# Minibinder design review: a bacterial DUF4399 domain-containing protein

The target was a bacterial DUF4399 domain-containing protein.

Target sequence: MIIADPPLAGPLAEGRVFIQCHTEHLRLVPVFGEAALNVSPRIGHVHVTVDNAPWHFVDASGETIVAVGLPPGEHQIPVELADPTHRVVDQTLVRLRVPERPTITNAG

Starting binder sequence: PRRARRRLRRLFNRVIPRLQRLVRRYARRRGRPAIFFAKFSSRDDEITVSVPGEGEPFRIRSEDDFDRFVRRFFYRQ

Predicted starting complex, target first:
């Protein structure tokens, strides 16, 4: 199971999207391939996609991920929990809006 | 240690706004959105930057490392 925190409003106003995921029943480990399916407790990684991009970011650390470069407007960020063969076993969706114009302060 | 974590946090705060500006300029030049991912790795005492289409993330342990990344990436444009 995977969940993601809502993006922090302060950094978001600056155009920086902080993505923090929490996983249960699957350990995040950068090990891939069919043989890794035999590891117990189960292991895997996370896919992060911005909108309909044809690529995704892979994270196996569980550290906060910062997406930079999102243009102003509405975005959907699918966050997928995957096994070592990249099969998606759970997902959640982060919805956010990047303001048209950054606020003048509160870089943080 | 706490000193190393504080240093890495300061580095992160210095380079991420620069990265954001660079990525937005890059996207404008190409005429389509570009999204780079950065993360703070306390275990490895570094920042990593992942560029779509590049196989390995770029490892940033200092502003000099970031400047090298910037020069190498943009000089190929």
């Amino acid at each position: 199971m995977i969940i993601a925190d809502p993006p922090l409003a302060g950094p978001l106003a600056e155009g920086r999207v902080f993505i923090q995921c929490h996983t249960e029943h699957l350990r995040l480990v950068p090990v891939f391939g069919e043989a890794a399916l035999n590891v117990s407790p189960r292991i895997g990684h996370v896919h992060v996609t911005v909108d309909n991009a044809p690529w995704h970011f892979v994270d196996a650390s569980g550290e906060t991920i910062v997406a930079v470069g999102l243009p102003p407007g509405e975005h959907q960020i699918p966050v997928e929990l995957a096994d070592p063969t990249h099969r998606v076993v759970d997902q959640t969706l982060v919805r956010l809006r990047v303001p048209e114009r950054p606020t003048i302060t509160n870089a943080g | 240690p706490r000193r190393a974590r504080r240093r890495l946090r300061r580095l992160f705060n210095r380079v991420i706004p620069r990265l954001q500006r660079l990525v937005r300029r890059y996207a404008r030049r190409r005429g389509r959105p570009a999204i780079f991912f950065a993360k703070f790795s306390s275990r490895d005492d570094e920042i990593t930057v992942s560029v779509p289409g590049e196989g390995e993330p770029f490892r940033i342990r200092s502003e000099d490392d970031f400047d090298r990344f910037v020069r190498r990436f943009f000089y190929r444009q």

All structures and binding outcomes described here were computed, not measured.

## 1. S42->A

S42->A was predicted to be neutral, and the starting design remained the incumbent. The binder's loop serine had hydrogen-bonded to target E63, whereas alanine, lacking the hydroxyl, only grazed it. That side-chain bond therefore appeared dispensable.

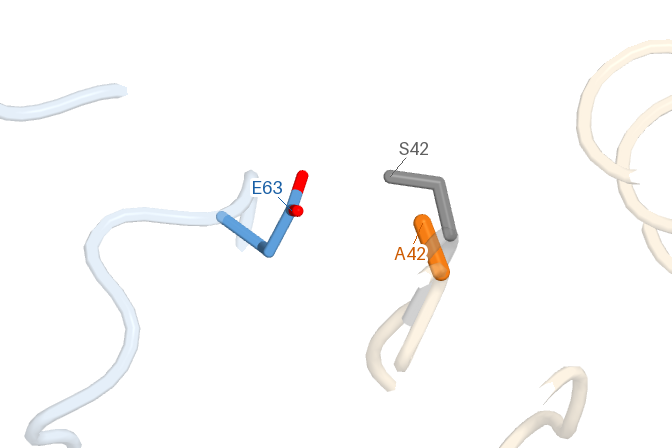
S42->A beside target E63, with the old side chain in gray, the new one in orange and the target residue in blue. Throughout, dashed lines are the polar contacts of just the one model drawn; the text goes by what most predictions agree on, which may be fewer bonds.

## 2. P17->N + A34->M + S50->N

P17->N + A34->M + S50->N left predicted binding about level and was not kept. In the binder's first helix, N17 hydrogen-bonded to target R16, which proline had hardly reached. Loop residue 34 stayed at the fringe of target V68 and G69, while N50 in the second strand lay against target F57 as serine had. Added packing elsewhere, including binder I16 on target V66, brought no net gain.

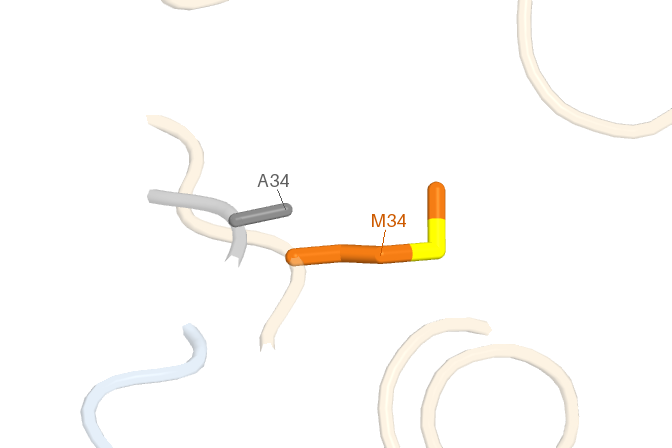
A34->M, with no target residue near enough to be drawn.

## 3. F36->Y

F36->Y was computed to be strongly unfavorable and was discarded. In the binder's first strand, F36 had formed a backbone-to-backbone hydrogen bond with target V68. The variant could not be placed reliably on the target, so any explanation was inferential: the added hydroxyl may have been hard to accommodate beside the paired strands.

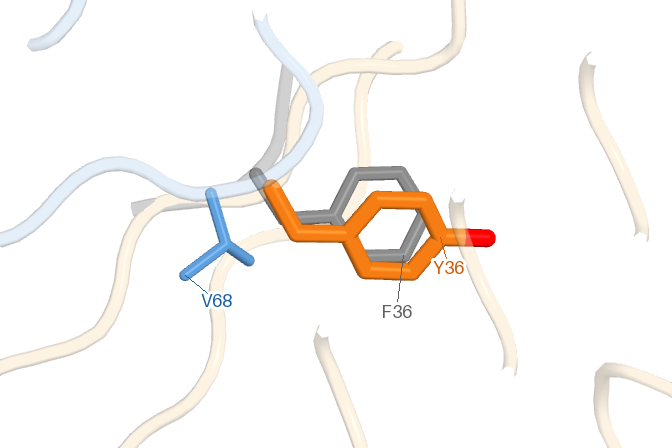
F36->Y beside target V68.

## 4. Q20->T

Q20->T was about equal to the incumbent by the score, so glutamine stayed. From the first helix, Q20 had hydrogen-bonded to the backbone of target E14 and rested against G15. The shorter threonine leaned on target R16 instead, an apparently even exchange.

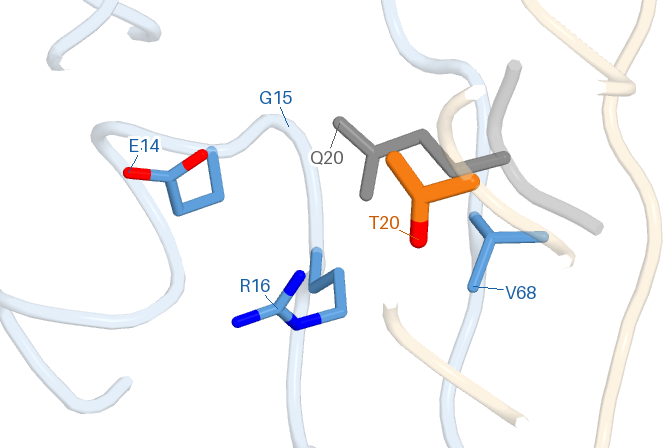
Q20->T with target E14, G15, R16 and V68.

## 5. S41->D

S41->D gave a better predicted binder, which became the incumbent. Serine in the first strand had only brushed target E63, and aspartate made no consistent target contact. Binder P33 gained packing against target P71, but the contacts at position 41 did not explain the improvement.

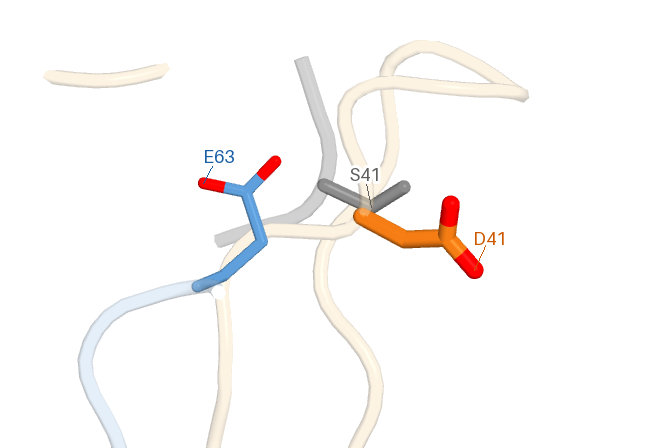
S41->D near target E63.

## 6. I16->V

I16->V was predicted to impair binding and was dropped. Both side chains packed against target R16 from the first helix, and binder R24 gained a hydrogen bond to the backbone of target L70. Valine, one carbon smaller, may have filled the space less well, although no lost contact accounted for the decline.

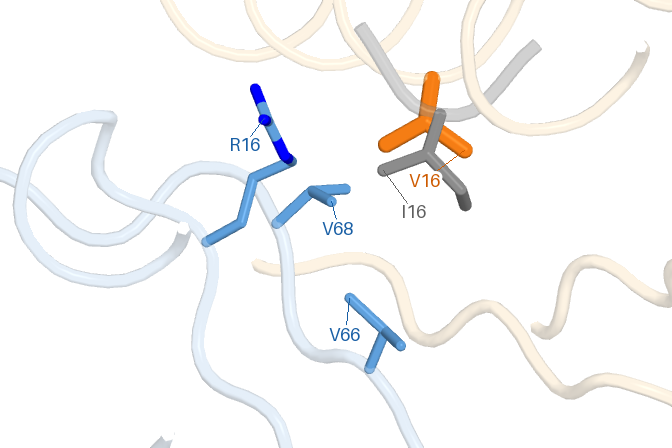
I16->V with target R16, V66 and V68.

## 7. R24->E + R25->A + F36->L

The design carrying R24->E + R25->A + F36->L was far superior by the score and became the incumbent. In the first helix, R24 had held a positive charge near target R101, and glutamate replaced that like-charge pairing with a salt bridge. Binder position 25 had no lasting target contact before or after, while L36 preserved the backbone bond to target V68.

The gain came despite binder Q20 losing a bond to the backbone of target G15 and binder F37 losing contact with target V48. Relief of charge repulsion was a plausible cause, but no substitution was isolated.

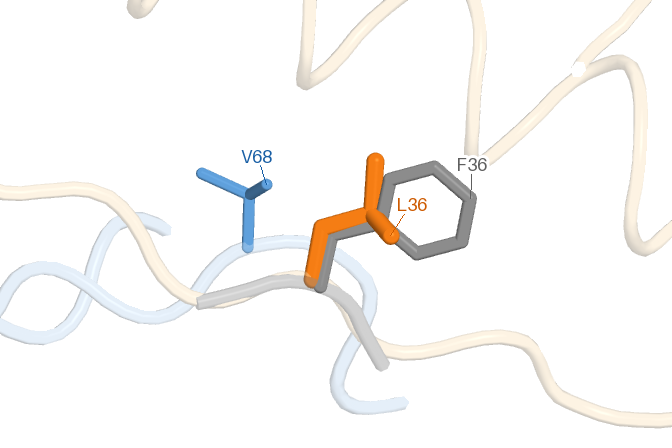
F36->L beside target V68.

## 8. S50->A

S50->A was predicted to be deleterious, and the incumbent stood. Alanine still rested on target F57, and new contacts appeared between binder I16 and target F18 and between binder R43 and the backbone of target L28. These did not explain the decline, though the serine hydroxyl may have helped the binder's own structure.

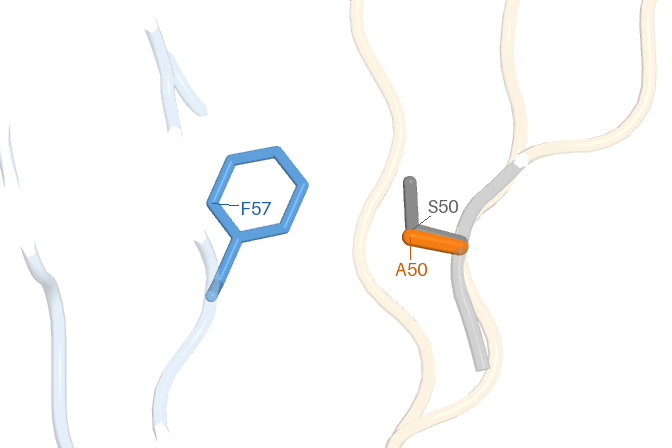
S50->A against target F57.

## 9. S50->L

S50->L produced a much poorer predicted binder and was rejected. Leucine also contacted target F57, binder F37 gained packing on target V50, and binder D41 no longer sat near the like charge of target E63. None of this looked harmful. Since alanine had also been unfavorable and asparagine tolerated in combination, binder position 50 seemed to prefer a compact polar residue despite its aromatic neighbor.

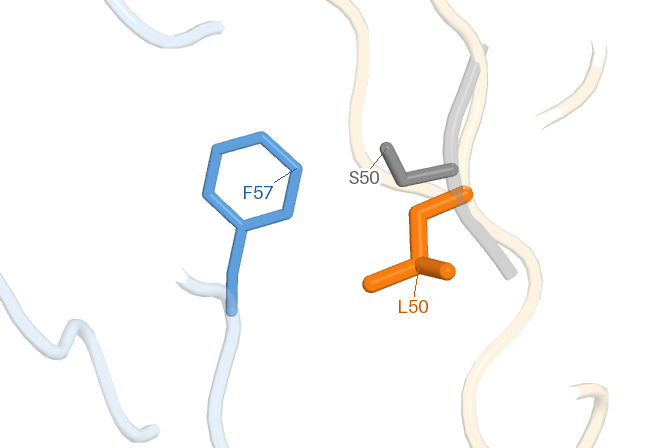
S50->L against target F57.

## 10. K39->V

K39->V was predicted to improve binding and was carried forward. Lysine in the first strand had made a salt bridge with target D59 and a hydrogen bond to target S61. Valine exchanged these for packing against target F57, E63 and I65, while binder I35, L36 and F37 gained contacts with target W55, V68 and V48, respectively. A beta-branched nonpolar residue suits a strand, and its packing probably outweighed polar bonds that had to compete with water.

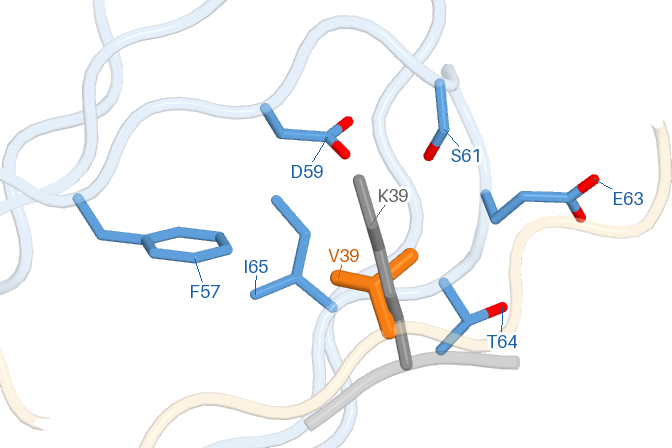
K39->V among target F57, D59, S61, E63, T64 and I65.

## 11. I16->V + L19->M + E24->L

Together, I16->V + L19->M + E24->L were predicted to be neutral and were not adopted. Within the binder's first helix, V16 kept the contacts with target R16 and V66, and M19 remained marginal to target V68. L24 gave up the salt bridge to target R101 and packed against target G69, while binder Q20 gained a bond to the backbone of target G15. The salt bridge thus seemed replaceable, although gains may have masked losses, since I16->V alone had been unfavorable.

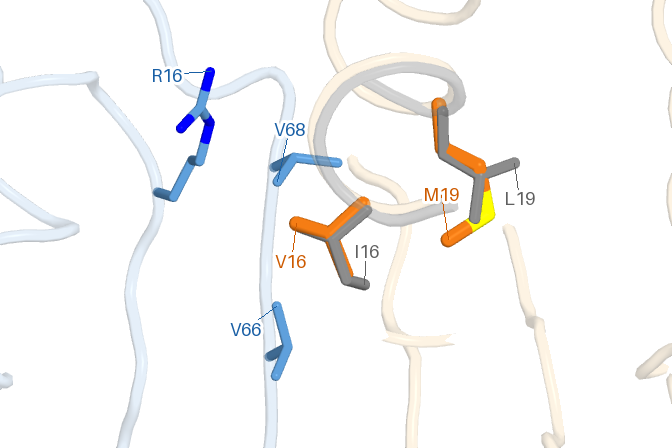
I16->V and L19->M with target R16, V66 and V68.

## 12. L36->Y

L36->Y was far inferior by the score, so leucine stayed. Tyrosine kept the backbone bond to target V68 but lost leucine's packing against it. Binder L19 picked up contact with that valine, while binder P52 lost target F57. Tyrosine had now fared badly against both phenylalanine and leucine, suggesting that its hydroxyl mattered beyond the bulk of the ring.

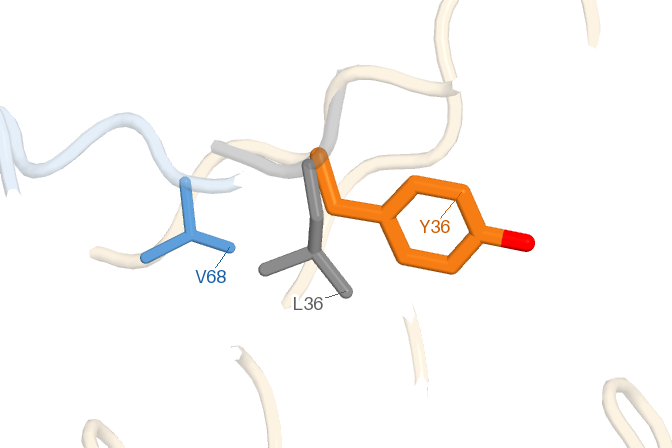
L36->Y beside target V68.

## 13. A38->L

A38->L made little difference to predicted binding, and the incumbent was retained. Leucine preserved the first strand's backbone bond to target V66 and added packing on it, while binder I16 reached target F18. However, binder P17, L36 and V39 lost contact with target R16, V68 and I65, respectively, which may have canceled the benefit.

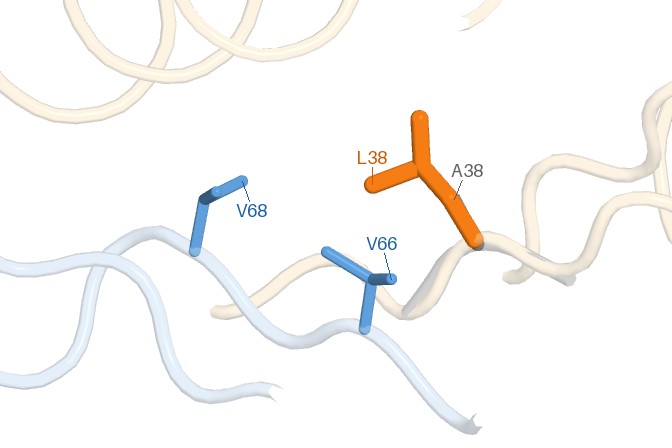
A38->L with target V66 and V68.

## 14. Q20->N + F37->H + F40->M

Q20->N + F37->H + F40->M was predicted to be highly deleterious and was discarded, with no dependable model of the complex. In the incumbent's first strand, F37 had nestled among target V48, W55, F57, I65 and A67, whereas F40 scarcely met target E63. Binder Q20 had bonded to target R16 and the E14 backbone and packed against V68. Placing polar histidine in a hydrophobic patch was the likeliest cause, but the other substitutions could not be excluded.

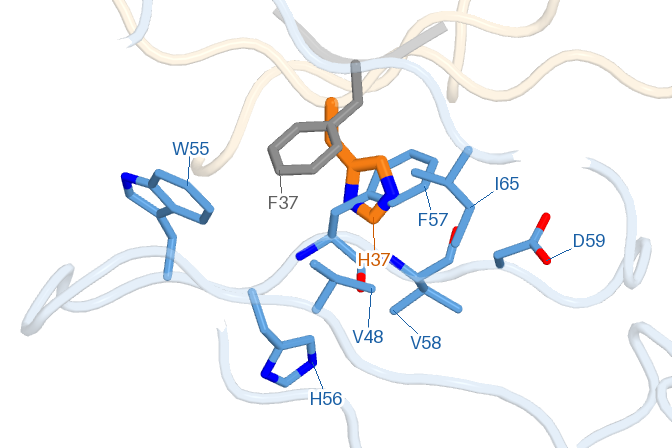
F37->H laid onto the earlier design's pose, with target V48, W55, H56, F57, V58, D59 and I65.

## 15. Q20->H + I35->L + A38->V

By the score, Q20->H + I35->L + A38->V roughly matched the incumbent and did not replace it. H20 lost the bond to target E14 but kept one to R16, packing against G15, R16 and V68. In the binder loop, L35 still covered target V50, W55 and L70 and added G69, while V38 maintained the backbone bond to target V66. Some packing shifted or disappeared elsewhere, but each new residue largely preserved its predecessor's role, which probably explained the tolerance.

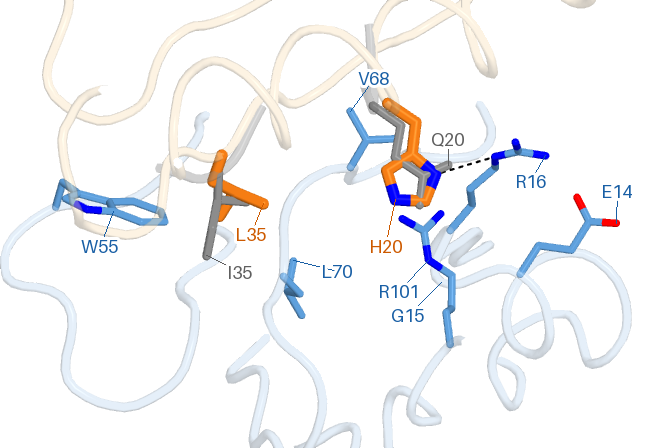
I35->L and Q20->H with target E14, G15, R16, W55, V68, L70 and R101.

## 16. A34->F

A34->F was computed to be unfavorable and was not kept. Like alanine, the ring only skirted target V68 and G69. Binder I35 gained target G69, but binder V39 and P52 lost target I65 and F57, respectively. Methionine had been tolerated here in combination, so the rigid ring may have disturbed the loop where a flexible chain did not.

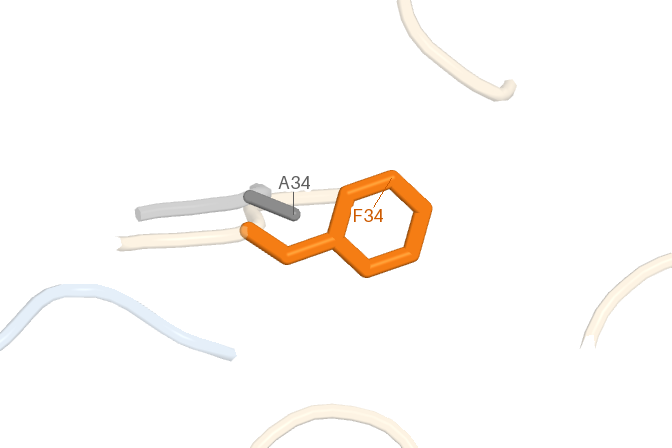
A34->F, with no target residue within drawing range.

## 17. E24->K

E24->K was predicted to impair binding severely, and glutamate was retained. The substitution removed the partner in the salt bridge with target R101, and no reliable bound arrangement emerged. Charge repulsion was a reasonable inference, consistent with the gain when arginine was replaced in design 7 and the tolerance of leucine in design 11.

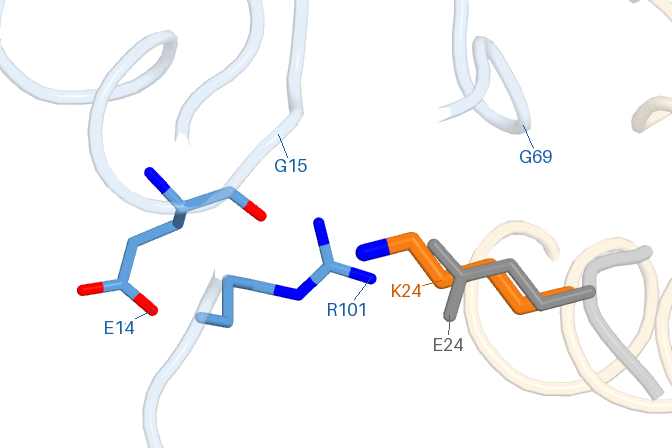
E24->K laid onto the earlier design's pose, with target E14, G15, G69 and R101.

## The final design and the target's preferences

The best overall was design 10, a far better predicted binder than the start, with a confidently modelled interface. It carried R24->E + R25->A + F36->L + K39->V + S41->D.

Final binder sequence: PRRARRRLRRLFNRVIPRLQRLVEAYARRRGRPAILFAVFDSRDDEITVSVPGEGEPFRIRSEDDFDRFVRRFFYRQ

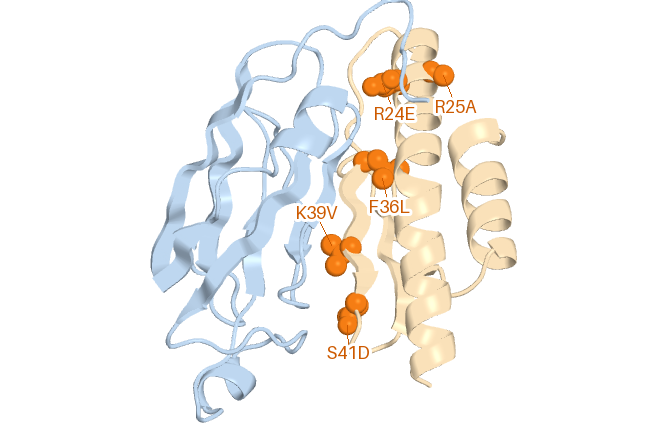
The final complex, with the target in pale blue, the binder in pale orange and side chains that differ from the start as orange spheres.

The predictions favored a binder strand paired through the backbones of positions 36 and 38 with target V68 and V66. Nonpolar side chains surrounded this pairing: an aliphatic residue at 35, leucine at 36, phenylalanine at 37 in the patch around target W55 and F57, and valine rather than lysine at 39. Position 38 accepted alanine, leucine or, in combination, valine.

On the binder helix, they favored isoleucine at 16 against target R16 and V66, allowed several polar residues at 20, and supported glutamate at 24 opposite target R101, with leucine tolerated in combination. Elsewhere, position 50 did best small and polar, and aspartate at 41 helped for no evident reason. The predictions argued against a positive charge at 24, tyrosine at 36, alanine or leucine at 50, phenylalanine at 34 and, less certainly, histidine at 37.